The target is a stress responsive alpha/beta barrel protein from Xanthobacteraceae. Its binding site is a mostly helical surface with adjoining loops, mixing charged and nonpolar side chains.

Target sequence: MITHIVLLRFPDNMPGARIDELLAPFLRLPEVIPGLVAVSAGSNTSPEGLHNGYRHGLVMQFSSALDRDAYLTHPAHVRLAEPLVAALAHGVGDVAVFDLESGDR

Starting design, an 84-residue minibinder: MSSSSSSSSRSDEVKRWLIEQAARSFRRSARYVGDDPRERRRVRRRLRAYQEFIREDYPDDIPEYLDLFLRFVLDEIRDLLEDQ

This is the structural model for those sequences.
Amino acid sequence: MITHIVLLRFPDNMPGARIDELLAPFLRLPEVIPGLVAVSAGSNTSPEGLHNGYRHGLVMQFSSALDRDAYLTHPAHVRLAEPLVAALAHGVGDVAVFDLESGDR
Amino acid sequence: MSSSSSSSSRSDEVKRWLIEQAARSFRRSARYVGDDPRERRRVRRRLRAYQEFIREDYPDDIPEYLDLFLRFVLDEIRDLLEDQ
Repeated sequence: MITHIVLLRFPDNMPGARIDELLAPFLRLPEVIPGLVAVSAGSNTSPEGLHNGYRHGLVMQFSSALDRDAYLTHPAHVRLAEPLVAALAHGVGDVAVFDLESGDR
Repeated sequence: MSSSSSSSSRSDEVKRWLIEQAARSFRRSARYVGDDPRERRRVRRRLRAYQEFIREDYPDDIPEYLDLFLRFVLDEIRDLLEDQ
């Protein structure tokens, strides 16, 4: 299993409703993208203050690395990713991605 | 009169980056599936779907975006672009 973790730095003045519009559609992608098992999205609620400006995130779980690669090329994902990244003040410079592989349990 | 601010837009920069990432993803998939006929057909179906997406969503710039895609998917996935 691959856990694909995406941390996002939205501009401080971006309304929360706009952020929700950009992130909420990702929650429906498991319905249309094979091998995408689960998607979570939301605000960083960590109390430790160690967010480094990454106040929002997406977490995706895939059955395999091949399925994660298929997701990255899937039109449904690309159509959502484009406006999301374009809304960031520094584009991909405000995105942090961490992929980890774990055993299926 | 101030000059136009139209250079490449943020949207165009993101589109080019996404095409580059897609090309890298196809290269990884091609290496992973090797000679497995079933998996090669699945990856080729993904390639066709992605090319149709570019044609549908980027109609005015299709030759440029297709050329950018091909530039990044050279030797490793050439076999997948051809029928076997």

The binder's first helix runs along the site from target Leu66 to Val92, while its second helix meets the stretch from target Asp69 to Arg79. All structures and binding effects described here are computed predictions, not experimental measurements. Each round makes replacements in the best binder so far, called the incumbent, and is judged against it.

## Round 1

Val14Asn + Ala49Gln comes out behind in the prediction. On the first helix, Val14 rests against target Glu82, Val85 and Ala86, whereas the polar asparagine keeps only Val85. The salt bridge from binder Lys15 to target Glu82 also disappears. Gln49, on the second helix, makes fuller contact with target Pro75, apparently without compensating.

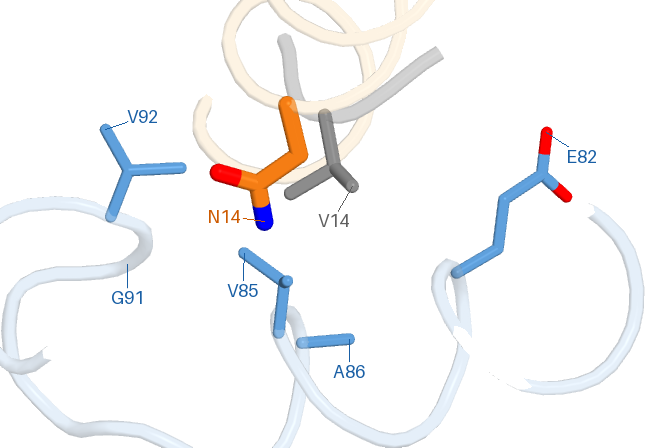
Val14Asn beside target Glu82, Val85 and Ala86, with the old side chain gray, the new one orange and target residues blue. The close-ups each come from a single predicted structure, whose polar contacts are dashed; the text follows the consensus of the predictions, so the two can differ.

## Round 2

With Phe26Leu + Phe53Met, predicted affinity falls sharply. Leu26, on the first helix, still touches target Thr73. On the second helix, Phe53 spans target Pro75, Val78 and Arg79, but methionine misses Arg79. Binder Tyr32 and Val33 also leave target Leu66, suggesting that one or both rings help seat the binder.

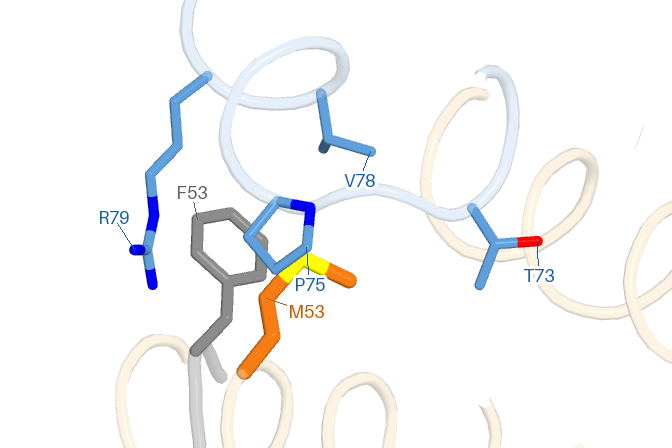
Phe53Met near target Pro75, Val78 and Arg79.

## Round 3

Lys15Ala + Leu68Val is strongly disfavored by the calculation. Alanine cannot supply the packing or salt bridge that Lys15 offers target Glu82. Binder position 68, on the third helix, has no lasting target contact with either side chain, so any effect there is probably on the binder's own fold.

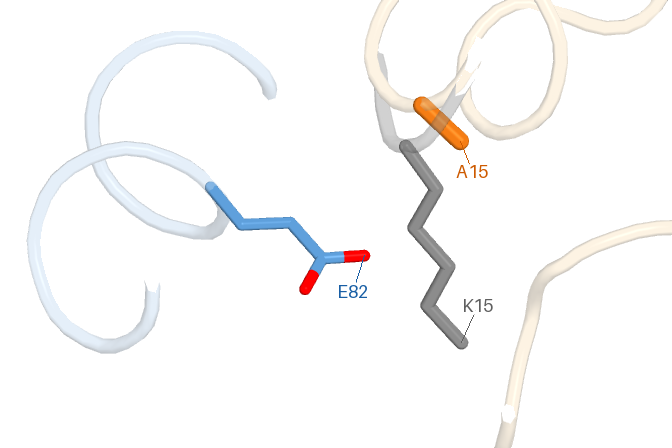
Lys15Ala beside target Glu82.

## Round 4

Ser29Asn + Tyr50Gln makes predicted binding much weaker. In the incumbent, Ser29 on the first helix grazes target Leu66 and Asp69, and Tyr50 on the second leans on target Thr73. The variant cannot be placed reliably, so its new contacts are unknown.

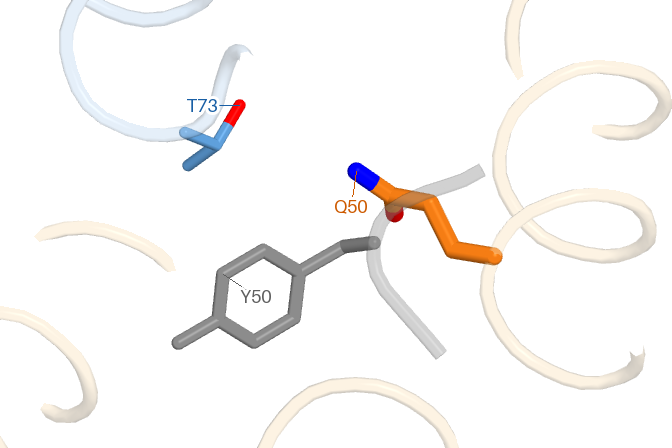
Tyr50Gln near target Thr73, with the variant overlaid on the incumbent's pose.

## Round 5

Arg28Lys + Asp57Ala is expected to reduce affinity greatly. Arg28 on the first helix forms a salt bridge with target Asp69, and Asp57 on the second forms one with target Arg79. Lysine preserves a charge while alanine removes one, but the variant's position is too uncertain to show which interactions survive.

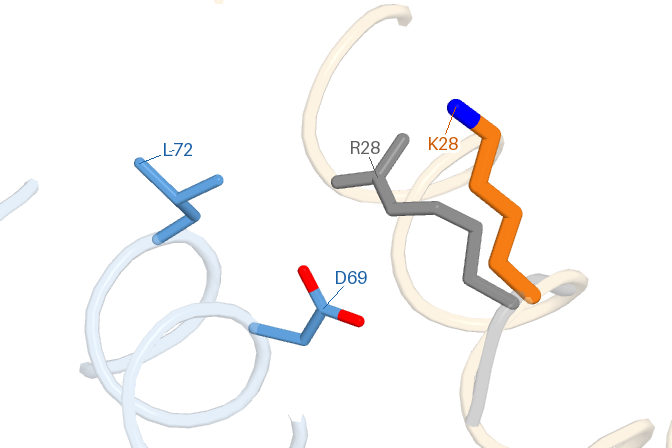
Arg28Lys near target Asp69 and Leu72, with the variant overlaid on the incumbent's pose.

## Round 6

Phe26Leu + Glu56Gly comes out far behind in the prediction. It removes the ring against target Thr73 and the second-helix carboxylate paired with target Arg79. Glycine also tends to destabilize helices, though no dependable arrangement of the complex emerges to test that explanation.

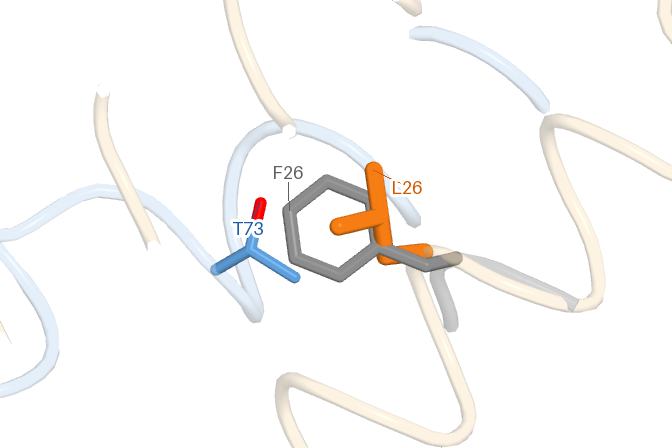
Phe26Leu beside target Thr73, with the variant overlaid on the incumbent's pose.

## Round 7

For Phe53Glu + Glu56Ile, predicted affinity falls steeply. A charged group replaces the ring covering target Pro75, Val78 and Arg79, while a hydrocarbon replaces a salt-bridge partner of that arginine. Both look like chemical mismatches, but the new contacts cannot be assigned with confidence.

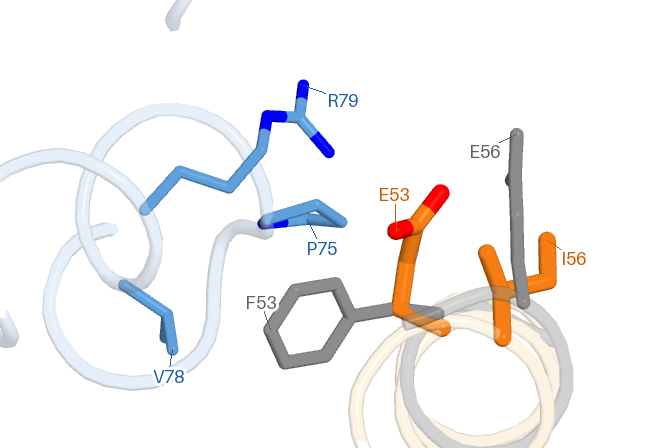
Phe53Glu + Glu56Ile near target Pro75, Val78 and Arg79.

## Round 8

Lys15Ala + Phe53Gly is heavily disfavored by the calculation. The first helix gives up its charge pairing with target Glu82, and the second loses its entire side chain over target Pro75 and Val78. No trustworthy placement results, and either loss could be responsible.

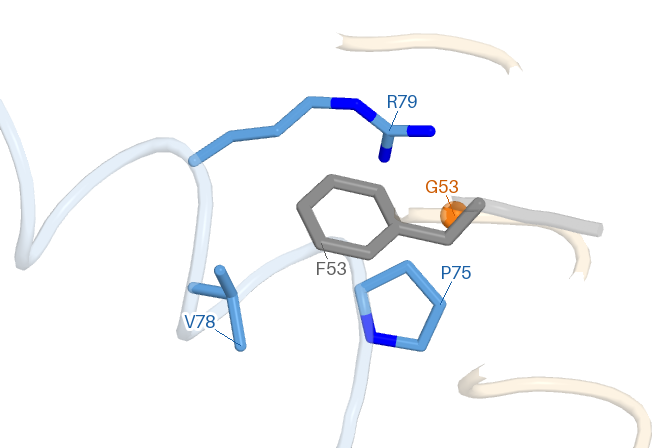
Phe53Gly near target Pro75, Val78 and Arg79.

## Round 9

With Trp17Phe + Leu18Phe, predicted affinity rises, and both first-helix replacements enter the incumbent. Phe17 keeps the tryptophan's contact with target Val92. Where Leu18 meets only target Glu82, Phe18 also reaches Ala81 and Val85, and binder Gln21 settles against target Leu72. Broader nonpolar coverage is a plausible reason, although neither replacement is tested alone.

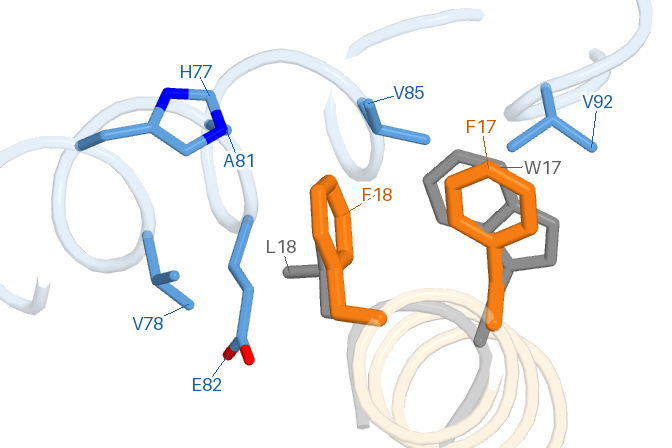
Trp17Phe + Leu18Phe near target Ala81, Glu82, Val85 and Val92.

## Round 10

Val14Ala + Phe53Gln gives much weaker predicted binding. The small alanine retains target Val85 but loses Glu82 and Ala86. Gln53 touches target Pro75 and hydrogen-bonds to Arg79, yet leaves Val78, while binder Tyr50 parts from target Thr73. The new hydrogen bond seems a poor trade for the lost packing.

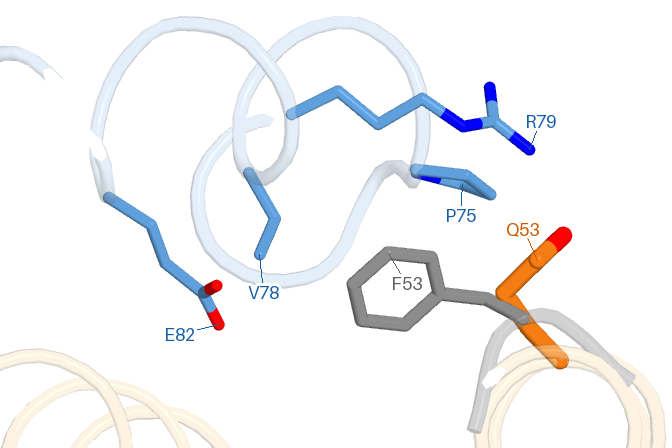
Phe53Gln near target Pro75, Val78 and Arg79.

## Round 11

Gln21Ala + Phe26Tyr lands far behind in the prediction. Alanine shortens the side chain that reaches target Leu72, and tyrosine adds a hydroxyl to the ring beside target Thr73. That hydroxyl might lack room or a partner, but the modelled complex is too uncertain to tell.

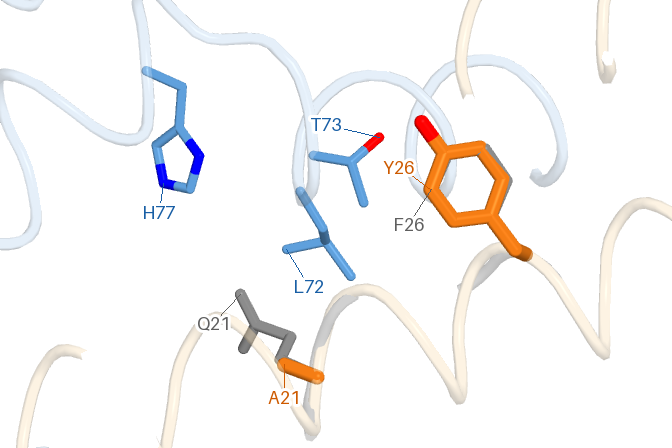
Gln21Ala + Phe26Tyr near target Leu72, Thr73 and His77.

## Round 12

Arg28His + Ser29Arg is expected to reduce affinity markedly. His28 makes no persistent target contact, while Arg29 takes over the salt bridge to target Asp69 and lies against Leu66. Relocating the charge may shift the helix, since binder Lys15, Gln21 and Ser25 lose interactions with target Glu82, Leu72 and the Asp69 backbone, respectively.

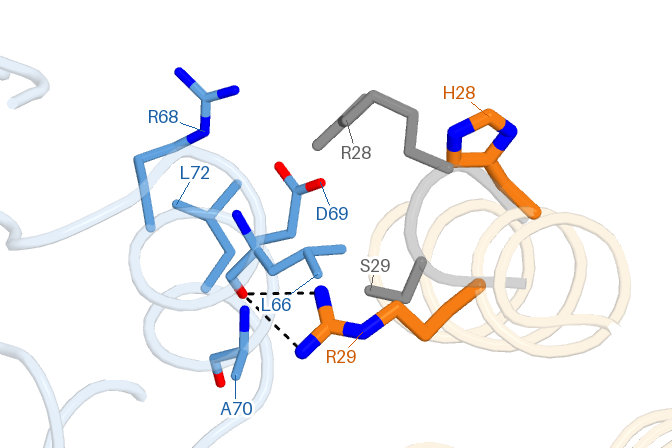
Arg28His + Ser29Arg near target Leu66, Arg68 and Asp69.

## Round 13

After Arg46Tyr + Glu56Leu, predicted binding is far weaker. Arg46, on the second helix, lies along target Ala70 and hydrogen-bonds to Thr73, a combination that a rigid ring may struggle to copy. Leu56 cannot keep the salt bridge to target Arg79. Where this variant sits remains unresolved.

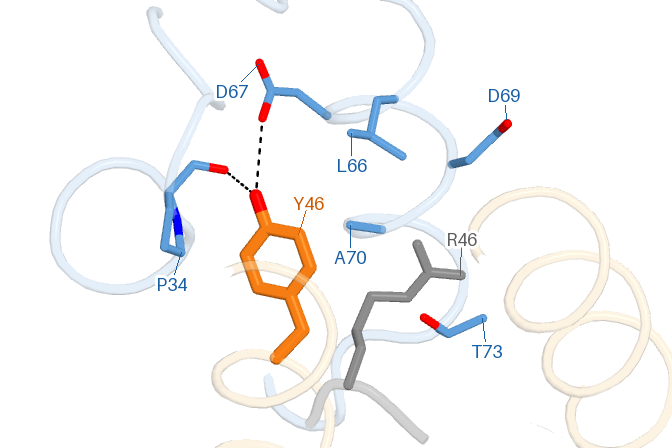
Arg46Tyr near target Asp69, Ala70 and Thr73.

## Round 14

Phe18Leu + Arg46His is strongly disfavored by the calculation. Restoring leucine gives up target Ala81 and Val85, and the shorter His46 only brushes target Ala70, with no hydrogen bond to Thr73. Binder Arg42 gains a salt bridge to target Asp67, but binder Lys15 and Glu56 lose theirs. Both replacements may contribute.

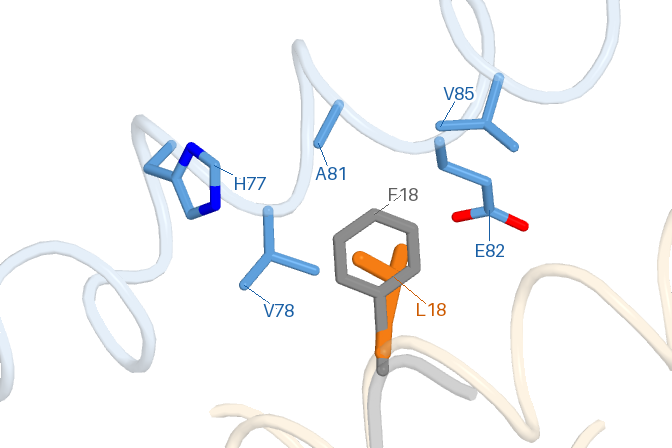
Phe18Leu near target Ala81, Glu82 and Val85.

## Round 15

With Ser25Asn + Phe53Val, predicted affinity falls a long way. On the first helix, Asn25 keeps serine's hydrogen bond to the target Asp69 backbone and adds contact with Thr73. Val53 reaches target Pro75 but neither Val78 nor Arg79. That shrunken footprint is a likely cause, though binder Gln21 also loses target Leu72.

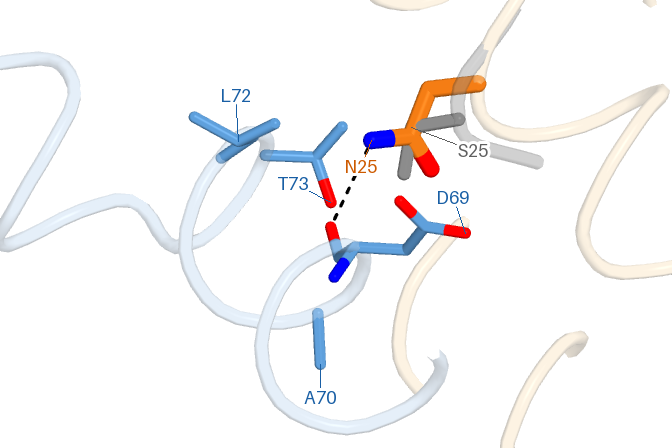
Ser25Asn near target Asp69 and Thr73.

## Round 16

Gln21Thr + Arg46Met comes out behind in the prediction. Thr21 still meets target Leu72, and Met46 preserves contact with target Ala70 but lacks arginine's hydrogen bond to Thr73. Binder Lys15 and Glu56 lose their salt bridges, and a new one from binder Arg42 to target Asp67 appears insufficient compensation.

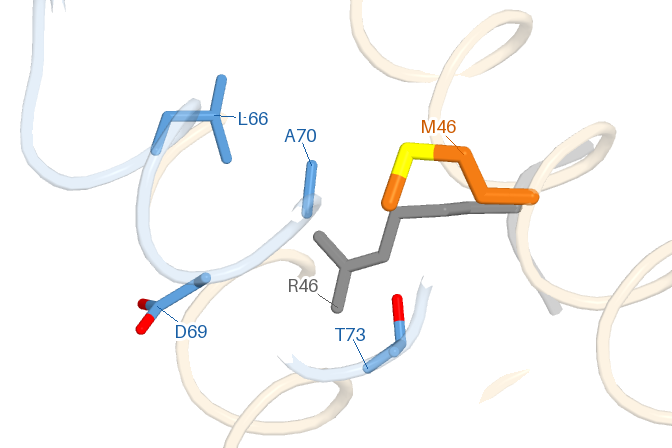
Arg46Met near target Asp69, Ala70 and Thr73.

## Round 17

Arg10Glu + Gln21Met weakens predicted binding. Arg10, on the first helix, hydrogen-bonds to the backbone of target Leu88 and Ala89, whereas glutamate makes no stable contact. Met21 maintains the contact with target Leu72. A reasonable inference is that this target loop needs a hydrogen-bond donor, which a carboxylate cannot provide.

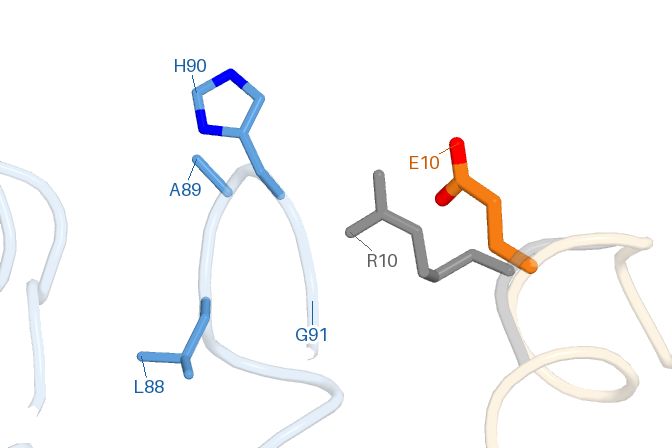
Arg10Glu near target Leu88, Ala89 and His90.

## Round 18

Ser25Ala + Ala49Leu is favored by the calculation and becomes the incumbent. Ala25 stays against target Asp69 without serine's hydrogen bond. Ala49 only skims target Pro75, but leucine fits against both His74 and Pro75. This added packing, perhaps with alanine's preference for helices, may outweigh the lost bond and the departure of binder Gln21 and Tyr50 from target Leu72 and Thr73.

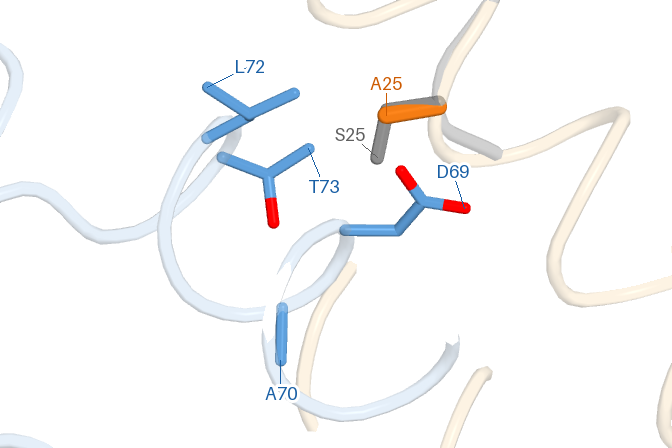
Ser25Ala near target Asp69, Ala70 and Thr73.

## Round 19

Ser11Arg + Arg46Leu is expected to reduce affinity. Neither side chain at first-helix position 11 engages the target consistently. Leu46 keeps contact with target Ala70 but loses arginine's hydrogen bonds to Thr73 and the Asp69 backbone. That loss probably matters more than the salt bridge gained between binder Arg42 and target Asp67.

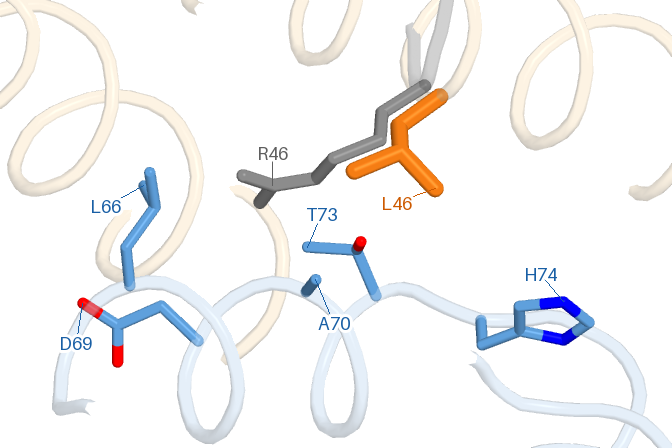
Arg46Leu near target Asp69, Ala70 and Thr73.

## What this target wants

The best design carries Trp17Phe + Leu18Phe + Ser25Ala + Ala49Leu. It comes out far ahead of the start in the prediction, and its interface is modelled with confidence.

Final sequence: MSSSSSSSSRSDEVKRFFIEQAARAFRRSARYVGDDPRERRRVRRRLRLYQEFIREDYPDDIPEYLDLFLRFVLDEIRDLLEDQ

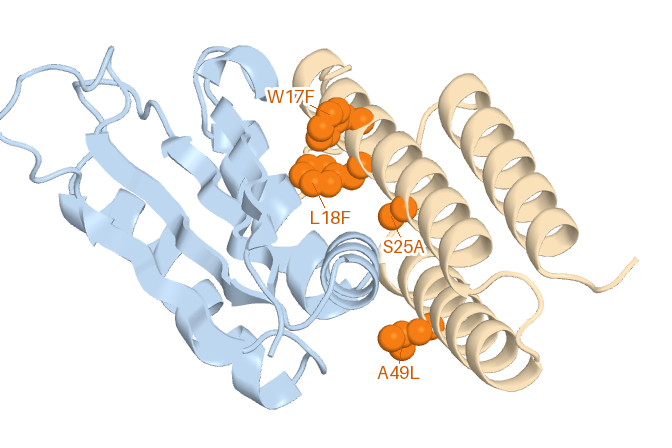
The final complex, with the target pale blue, the binder pale orange and side chains that differ from the start as orange spheres.

Because replacements come in pairs, preferences at single positions remain inferences. The predictions favor nonpolar coverage from both contacting helices. On the first, Val14 and Phe18 cover the patch around target Ala81, Glu82 and Val85, Phe17 meets target Val92, and Phe26 meets target Thr73. A small alanine suffices at binder position 25. On the second, Leu49 lies against target His74 and Pro75, and Phe53 spans target Pro75, Val78 and Arg79. Every variant that replaces Phe53 falls far behind in the prediction.

Around this packing, the calculations favor complementary charges: binder Lys15 with target Glu82, binder Arg28 with target Asp69, and binder Glu56 and Asp57 with target Arg79. They also favor long hydrogen-bond donors, with Arg10 reaching the target Ala89 backbone and Arg46 reaching target Thr73 and the Asp69 backbone. By these predictions, a designer should avoid shrinking the nonpolar anchors at binder positions 14, 18, 26 and 53 or making them polar, removing the paired charges, and exchanging Arg46 for a side chain that offers packing alone.